Substitutions in a minibinder against a YkgJ family protein

The target is a YkgJ family cysteine cluster protein from Gammaproteobacteria.

Target sequence: MFFQDKPIHFECTACGKCCTGNSDTHYIALSRTEADKLQAHLGISAAWFKRRYVEHLTRETWGIRMTNGQCVFLGKNNQCGIYHLRPSQCRTYPFWPELLDKEEHWQAEKKYCEGINRGKLVDIRHIRQQLQQQLDAEEQT

Starting binder sequence: MMSREDLRDNVIMLAERIGRRPRRGRFQVLIHQLRQVERRIREFSREELERIVEALREMREAQRGDPEYELSLRQVAEYEERIREVLR

Folding the sequences together gives this model.
Amino acid sequence: MFFQDKPIHFECTACGKCCTGNSDTHYIALSRTEADKLQAHLGISAAWFKRRYVEHLTRETWGIRMTNGQCVFLGKNNQCGIYHLRPSQCRTYPFWPELLDKEEHWQAEKKYCEGINRGKLVDIRHIRQQLQQQLDAEEQT
Amino acid sequence: MMSREDLRDNVIMLAERIGRRPRRGRFQVLIHQLRQVERRIREFSREELERIVEALREMREAQRGDPEYELSLRQVAEYEERIREVLR
């Protein structure tokens, strides 16, 4: 993977782009375990949680609902209303295998995230940790 | 964890949906699920892998030459080729 041979910079600028888009163009996968944690945090029934916060990409693939082009949990000033309970996909972004495998994939992600190539050099051990967390989450979802 | 059958069916359905209308989110989910197929490759029958490969091929032919998704299509082609290698 190119990230092992070339230093990368990343810093979230709170641009909000990863939390915006319509449901067909931006999809935040939500495992059953992640959904259960969010439901418990919100203190609501399973039926109500599915109706308000879940969209189905397929019968078996749940995502967080997008309303008016925005993640339903996006709050004021582009701040996530469930920051400490974010699904693994949001927590590990942009350190995903398909973004870290080739430099051209990493650079193309600038279209969707202002933080790409911004800020301080990211510790390669942190990158490996985030990558592994995403891979592990995918196996368990 | 998605069952083998559910993972197979979702990958095929996503490929068909991208073939009709590509979307960034559809490619993201497809790539994530193809990674799961590859990691669990020994769970799938030859027939199941052949169905997956055919769906990916048809999707890529339907969207061939789309400059917006060229990188995504190439990445899917890499997964397709690795699965074909297992089938040989």

All structures and binding effects described here, however plausible, are computed predictions rather than measurements.

1. The binder substitutions N10Y, R23H and Q75N leave predicted binding essentially unchanged. Y10 still touches target T58 but loses the hydrogen bond to it, and loop position 23 shifts from target D24 to T25. In helix 4, N75 trades target E98 and D101 for H105. These exchanges appear tolerable together, and the starting design remains the running best.

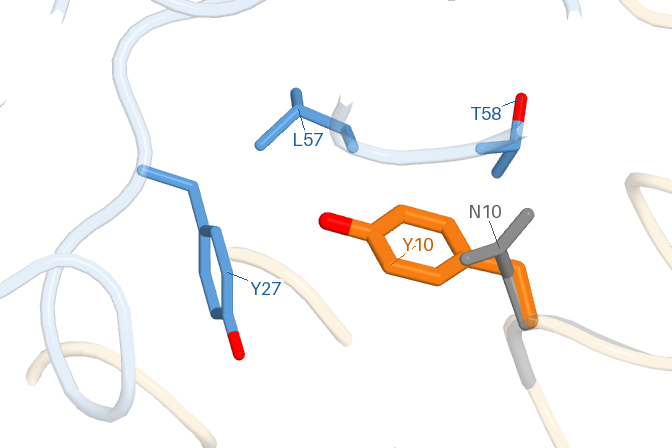
N10Y near target Y27, L57 and T58, with the old binder laid onto the new pose (old side chain gray, new orange, target blue). Throughout, dashed lines are the polar contacts of just the one model drawn; some don't hold up in repeat predictions, and the text doesn't count them.

2. L71G with E78D is expected to hurt binding. L71 in helix 4 rests against target E104 and H105, whereas glycine makes no lasting contact. D78 keeps the salt bridge to target K102, so the likelier cause is glycine, which removes a side chain and may also loosen the helix.

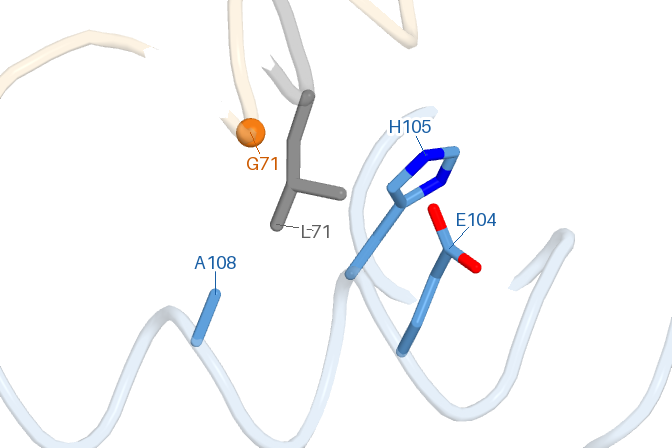
L71G beside target E104, H105 and A108.

3. The variant carrying R24K, I31V and R74A is a far poorer predicted binder. Originally, R24 pairs with target E109 and touches Y112, I31 lies against target E98, and R74 pairs with target E104. The variant cannot be placed reliably on the target, so weakened charge pairing is only a possible explanation.

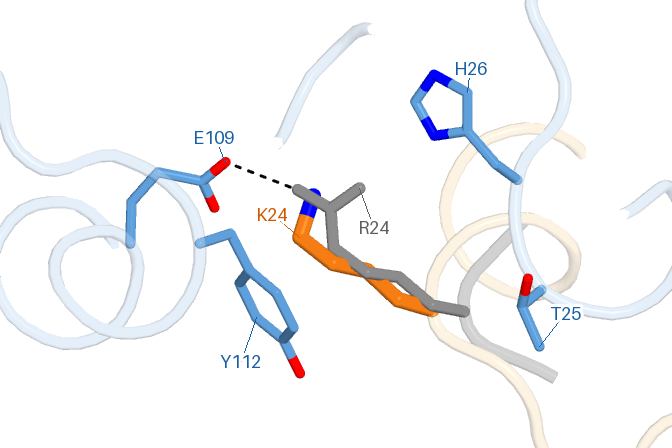
R24K with target T25, H26, E109 and Y112.

4. Predicted binding is greatly reduced by N10Q and E78Q. In the running best, N10 hydrogen-bonds to target T58, and E78 forms a salt bridge with target K102 that neutral glutamine cannot make. The model finds no dependable arrangement for this complex, leaving the cause unresolved.

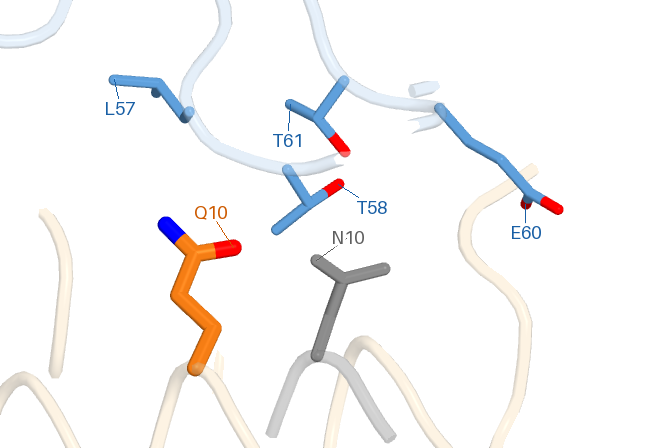
N10Q near target L57, T58, E60 and T61.

5. With H32R, Q33Y and Q75R, predicted binding is improved. H32 in helix 2 hydrogen-bonds to target E98 and touches E138; R32 forms salt bridges with both and hydrogen-bonds to target Q89. Y33 preserves the hydrogen bond to target T61. R75 gives up target D101 but bonds to the E98 backbone and touches H105. Long cationic side chains plausibly suit this acidic patch, although no substitution is tested alone. This variant becomes the running best.

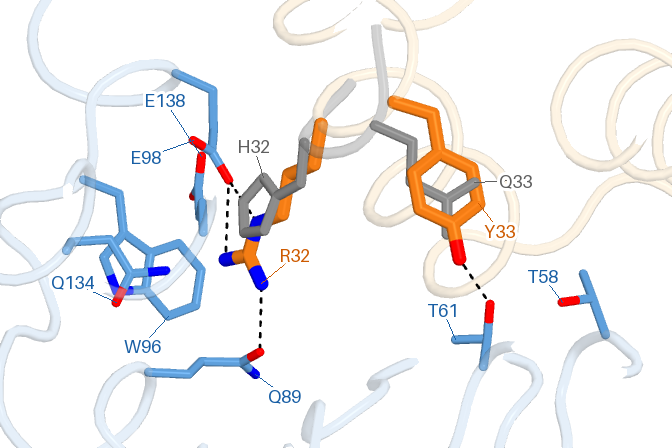
H32R and Q33Y among target T61, Q89, E98 and E138.

6. Adding R26Y and Q36R is predicted to be beneficial. Both helix 2 positions previously only graze the target. Y26 now lies against target L57, a reasonable hydrophobic partner for its ring, and R36 hydrogen-bonds to the backbone of target E138 near the acidic C-terminus. Either could account for the gain, and both are carried forward in the new running best.

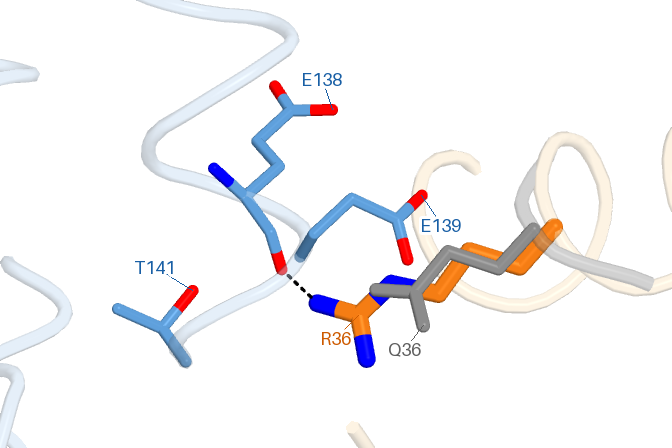
Q36R beside target E138, E139 and T141.

7. R24Y with R32E is predicted to be strongly deleterious. Y24 abandons the salt bridge to target E109 for a different surface, including target Y27, L57 and M66. E32 puts a negative charge beside target E98 and E138, the former partners of arginine. Lost salt bridges and charge repulsion probably outweigh the new tyrosine contacts.

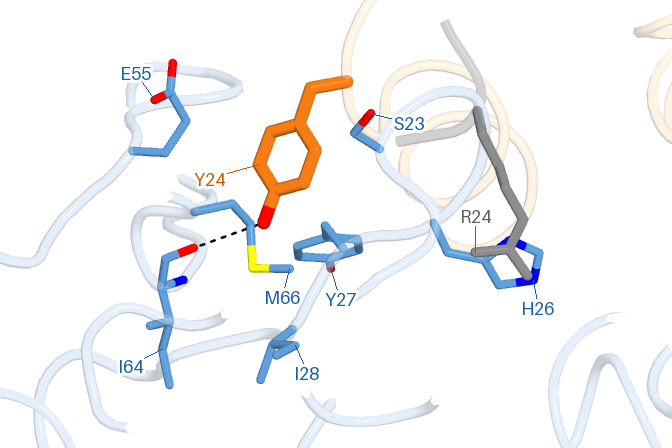
R24Y near target S23, Y27, E55, I64 and M66, with the old binder laid onto the new pose.

8. Q28N, L71T and R74H together greatly reduce predicted binding. Q28 touches target H26 and hydrogen-bonds to the Y27 backbone, L71 meets target E104 and H105, and R74 pairs with target E104. Each replacement makes only glancing contact, suggesting that these side chains are too short, though their separate costs are unknown.

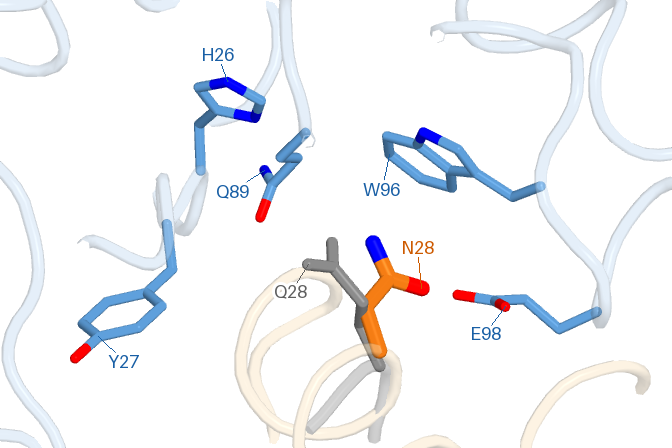
Q28N with target H26, Y27, W96 and E98.

9. D6E with Q28N gives a poorer predicted binder. In helix 1, E6 stays close to the like-charged target E60, just as D6 does. N28 again loses target H26 and the Y27 backbone bond, merely brushing W96. The contacts point to the shortened amide as the more likely cause.

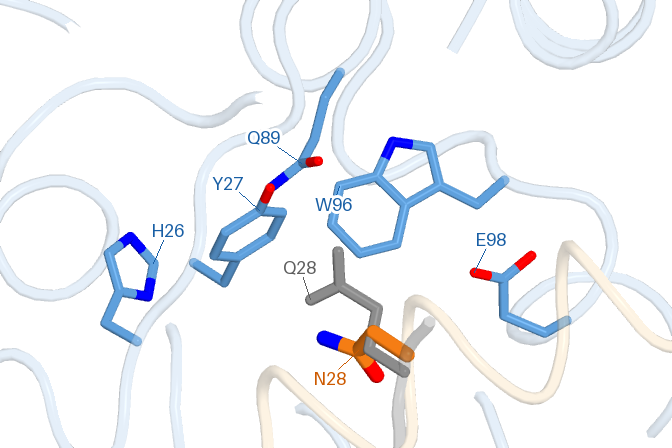
Q28N near target H26, Y27 and W96.

10. The combination of M13N, V29Y and R32L is expected to hurt binding severely. N13 loses the contact methionine makes with target T58. Y29 retains target Y27 and L57 and adds hydrogen bonds to target Q89 and the Y27 and A29 backbone. L32 still touches target E138 but cannot form salt bridges. The gains at position 29 apparently fail to offset the losses.

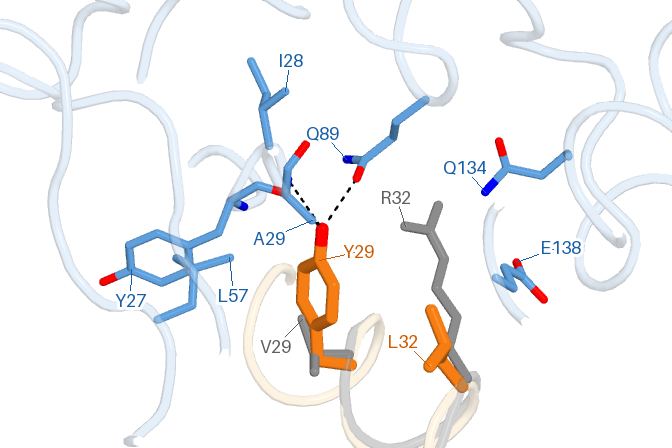
V29Y and R32L among target Y27, A29, L57, Q89 and E138.

11. Predicted binding is sharply reduced with R24K and R36D. K24 keeps target Y112 but loses D24 and the E109 salt bridge, suggesting that positive charge alone is insufficient here. D36 loses the bond to the target E138 backbone and may be repelled by that acidic stretch. The neighbouring bridge from binder R39 to target E139 also disappears.

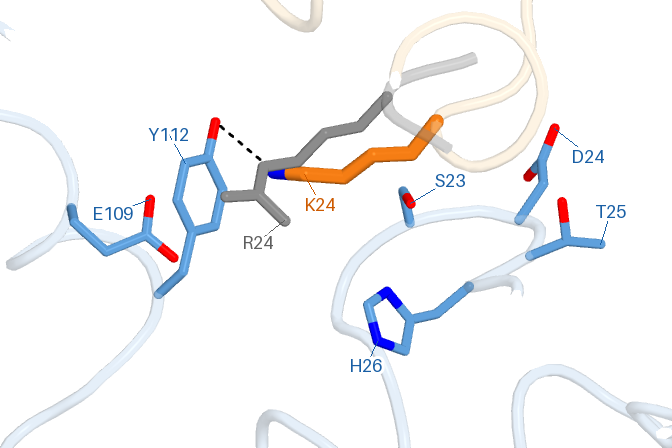
R24K beside target D24, E109 and Y112.

12. D6E with R32K is predicted to be deleterious. Position 6 again keeps its contact with target E60. K32 touches target E138 and hydrogen-bonds to T141, but lacks the salt bridges and the bond to target Q89. Arginine's broad guanidinium group seems able to join partners that lysine's amine cannot.

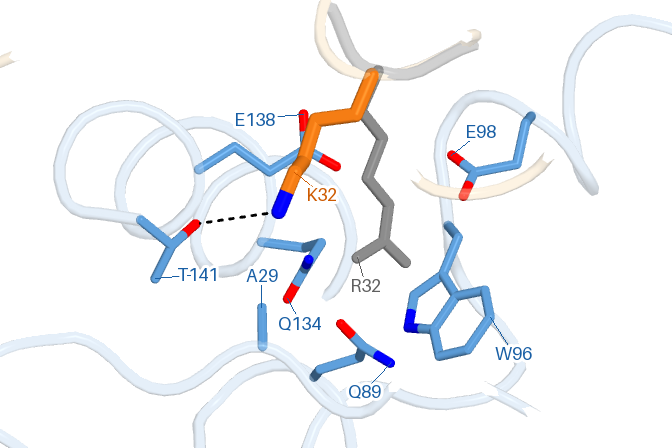
R32K with target Q89, E98, E138 and T141.

13. Q28M and E68M reduce predicted binding. Loop position 68 has no stable target contact with either side chain. M28 settles against target W96 in place of H26 and the Y27 backbone. Since methionine has similar length but no amide, this result and those with Q28N suggest that both reach and hydrogen bonding matter.

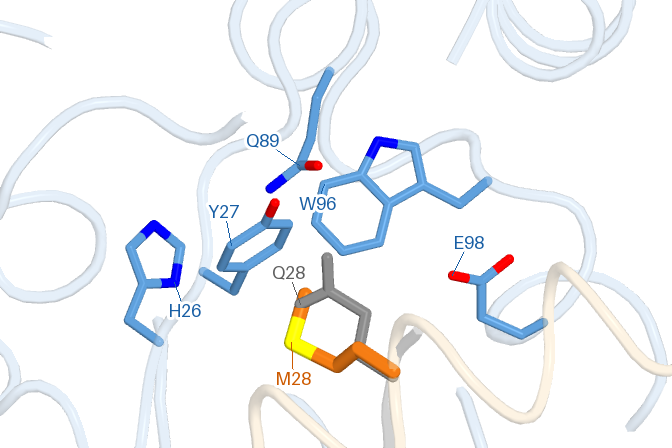
Q28M near target H26, Y27 and W96.

14. The variant with M1R and the reversion R32H is a poorer predicted binder. Position 1 only skims target E139 before and after. H32 hydrogen-bonds to target E98 and touches E138, without arginine's salt bridges or its bond to target Q89. With other contacts undisturbed, this supports a contribution from R32 in variant 5.

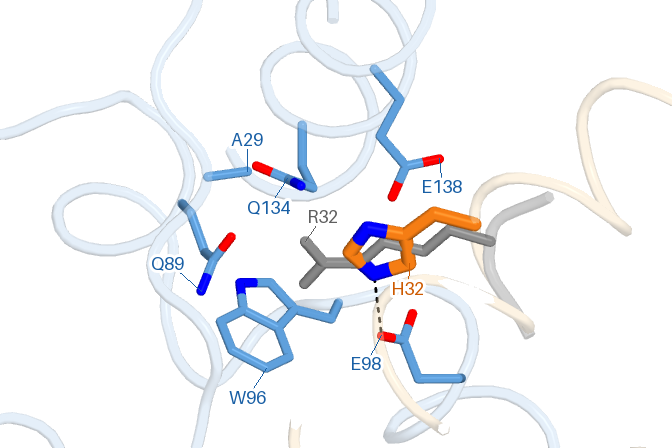
R32H among target Q89, E98 and E138.

15. N10F, R17N and R35K are together expected to hurt binding substantially. F10 adds target L57 to the existing T58 contact, but N17 loses arginine's hydrogen bond to the target L57 backbone. R35 lies against target P97 and bridges E98 and E138, whereas K35 scarcely reaches this patch. Losing either arginine could explain the decline.

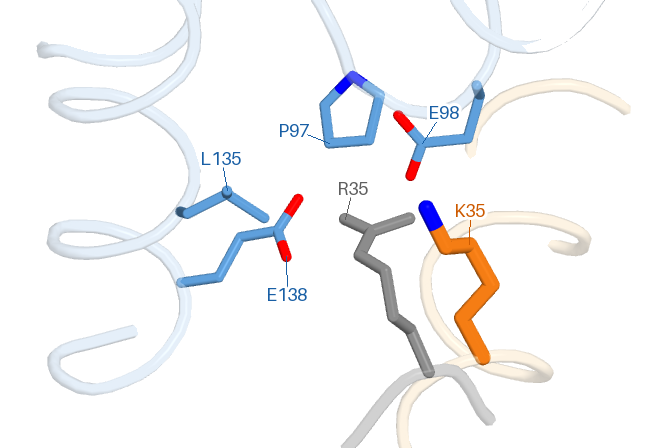
R35K beside target P97, E98, L135 and E138.

16. L14F with R23N is predicted to be neutral. F14 extends the contact with target L57 to T58 and T61. N23 exchanges target S23 for D24 and T25, including a backbone hydrogen bond. Losses elsewhere, such as binder Q28 against target H26, may cancel these gains, and the running best is retained.

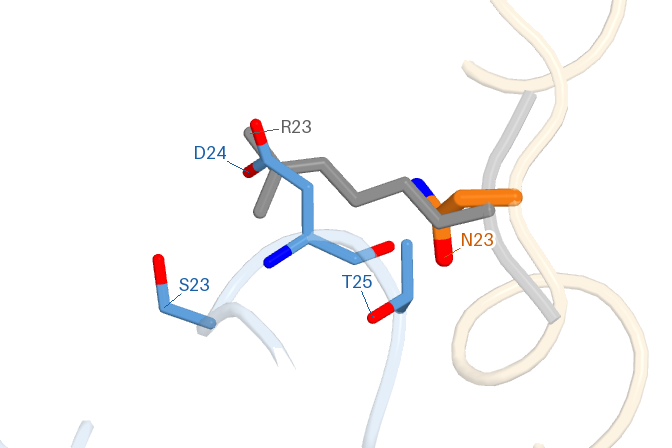
R23N with target S23, D24 and T25.

The best design overall is variant 6, a far better predicted binder than the start, with a confidently modelled interface. It carries R26Y, H32R, Q33Y, Q36R and Q75R.

Final binder sequence: MMSREDLRDNVIMLAERIGRRPRRGYFQVLIRYLRRVERRIREFSREELERIVEALREMREAQRGDPEYELSLRRVAEYEERIREVLR

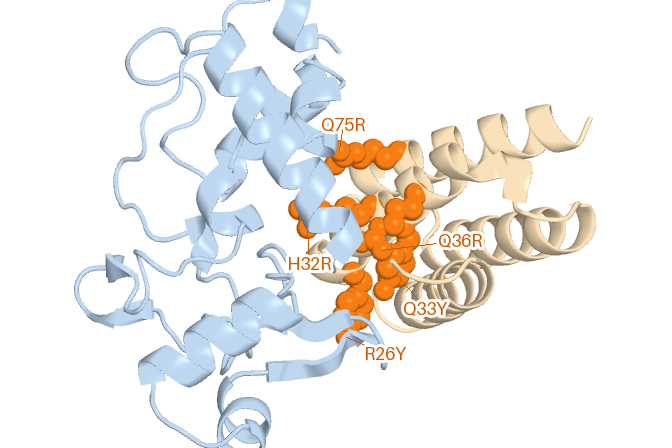
The final complex, with the target pale blue, the binder pale orange and side chains that differ from the start as orange spheres.

The predictions favor a binder that presents arginines from helix 2 to the target's acidic surface. R32 and R35 engage target E98 and E138, R24 pairs with target E109, and R36 and R39 meet the target E138 backbone and E139, respectively. Support is strongest at position 32, where variants with lysine, histidine, leucine or glutamate all fare worse, although each includes other substitutions.

Around this core, the favored binder has glutamine at 28 for the target Y27 backbone, tyrosine at 26 against target L57, and a hydrogen-bonding side chain at 33 for target T61. In helix 4, it keeps L71, R74 and R75 against the patch formed by target E98, E104 and H105, and an acid at 78 for target K102. Binder positions 14 and 23 appear more permissive. The predictions argue against placing acids opposite the target's glutamates, treating lysine as equivalent to arginine, shortening the side chains at 28, 71 and 74, or giving up salt bridges for additional aromatic contacts.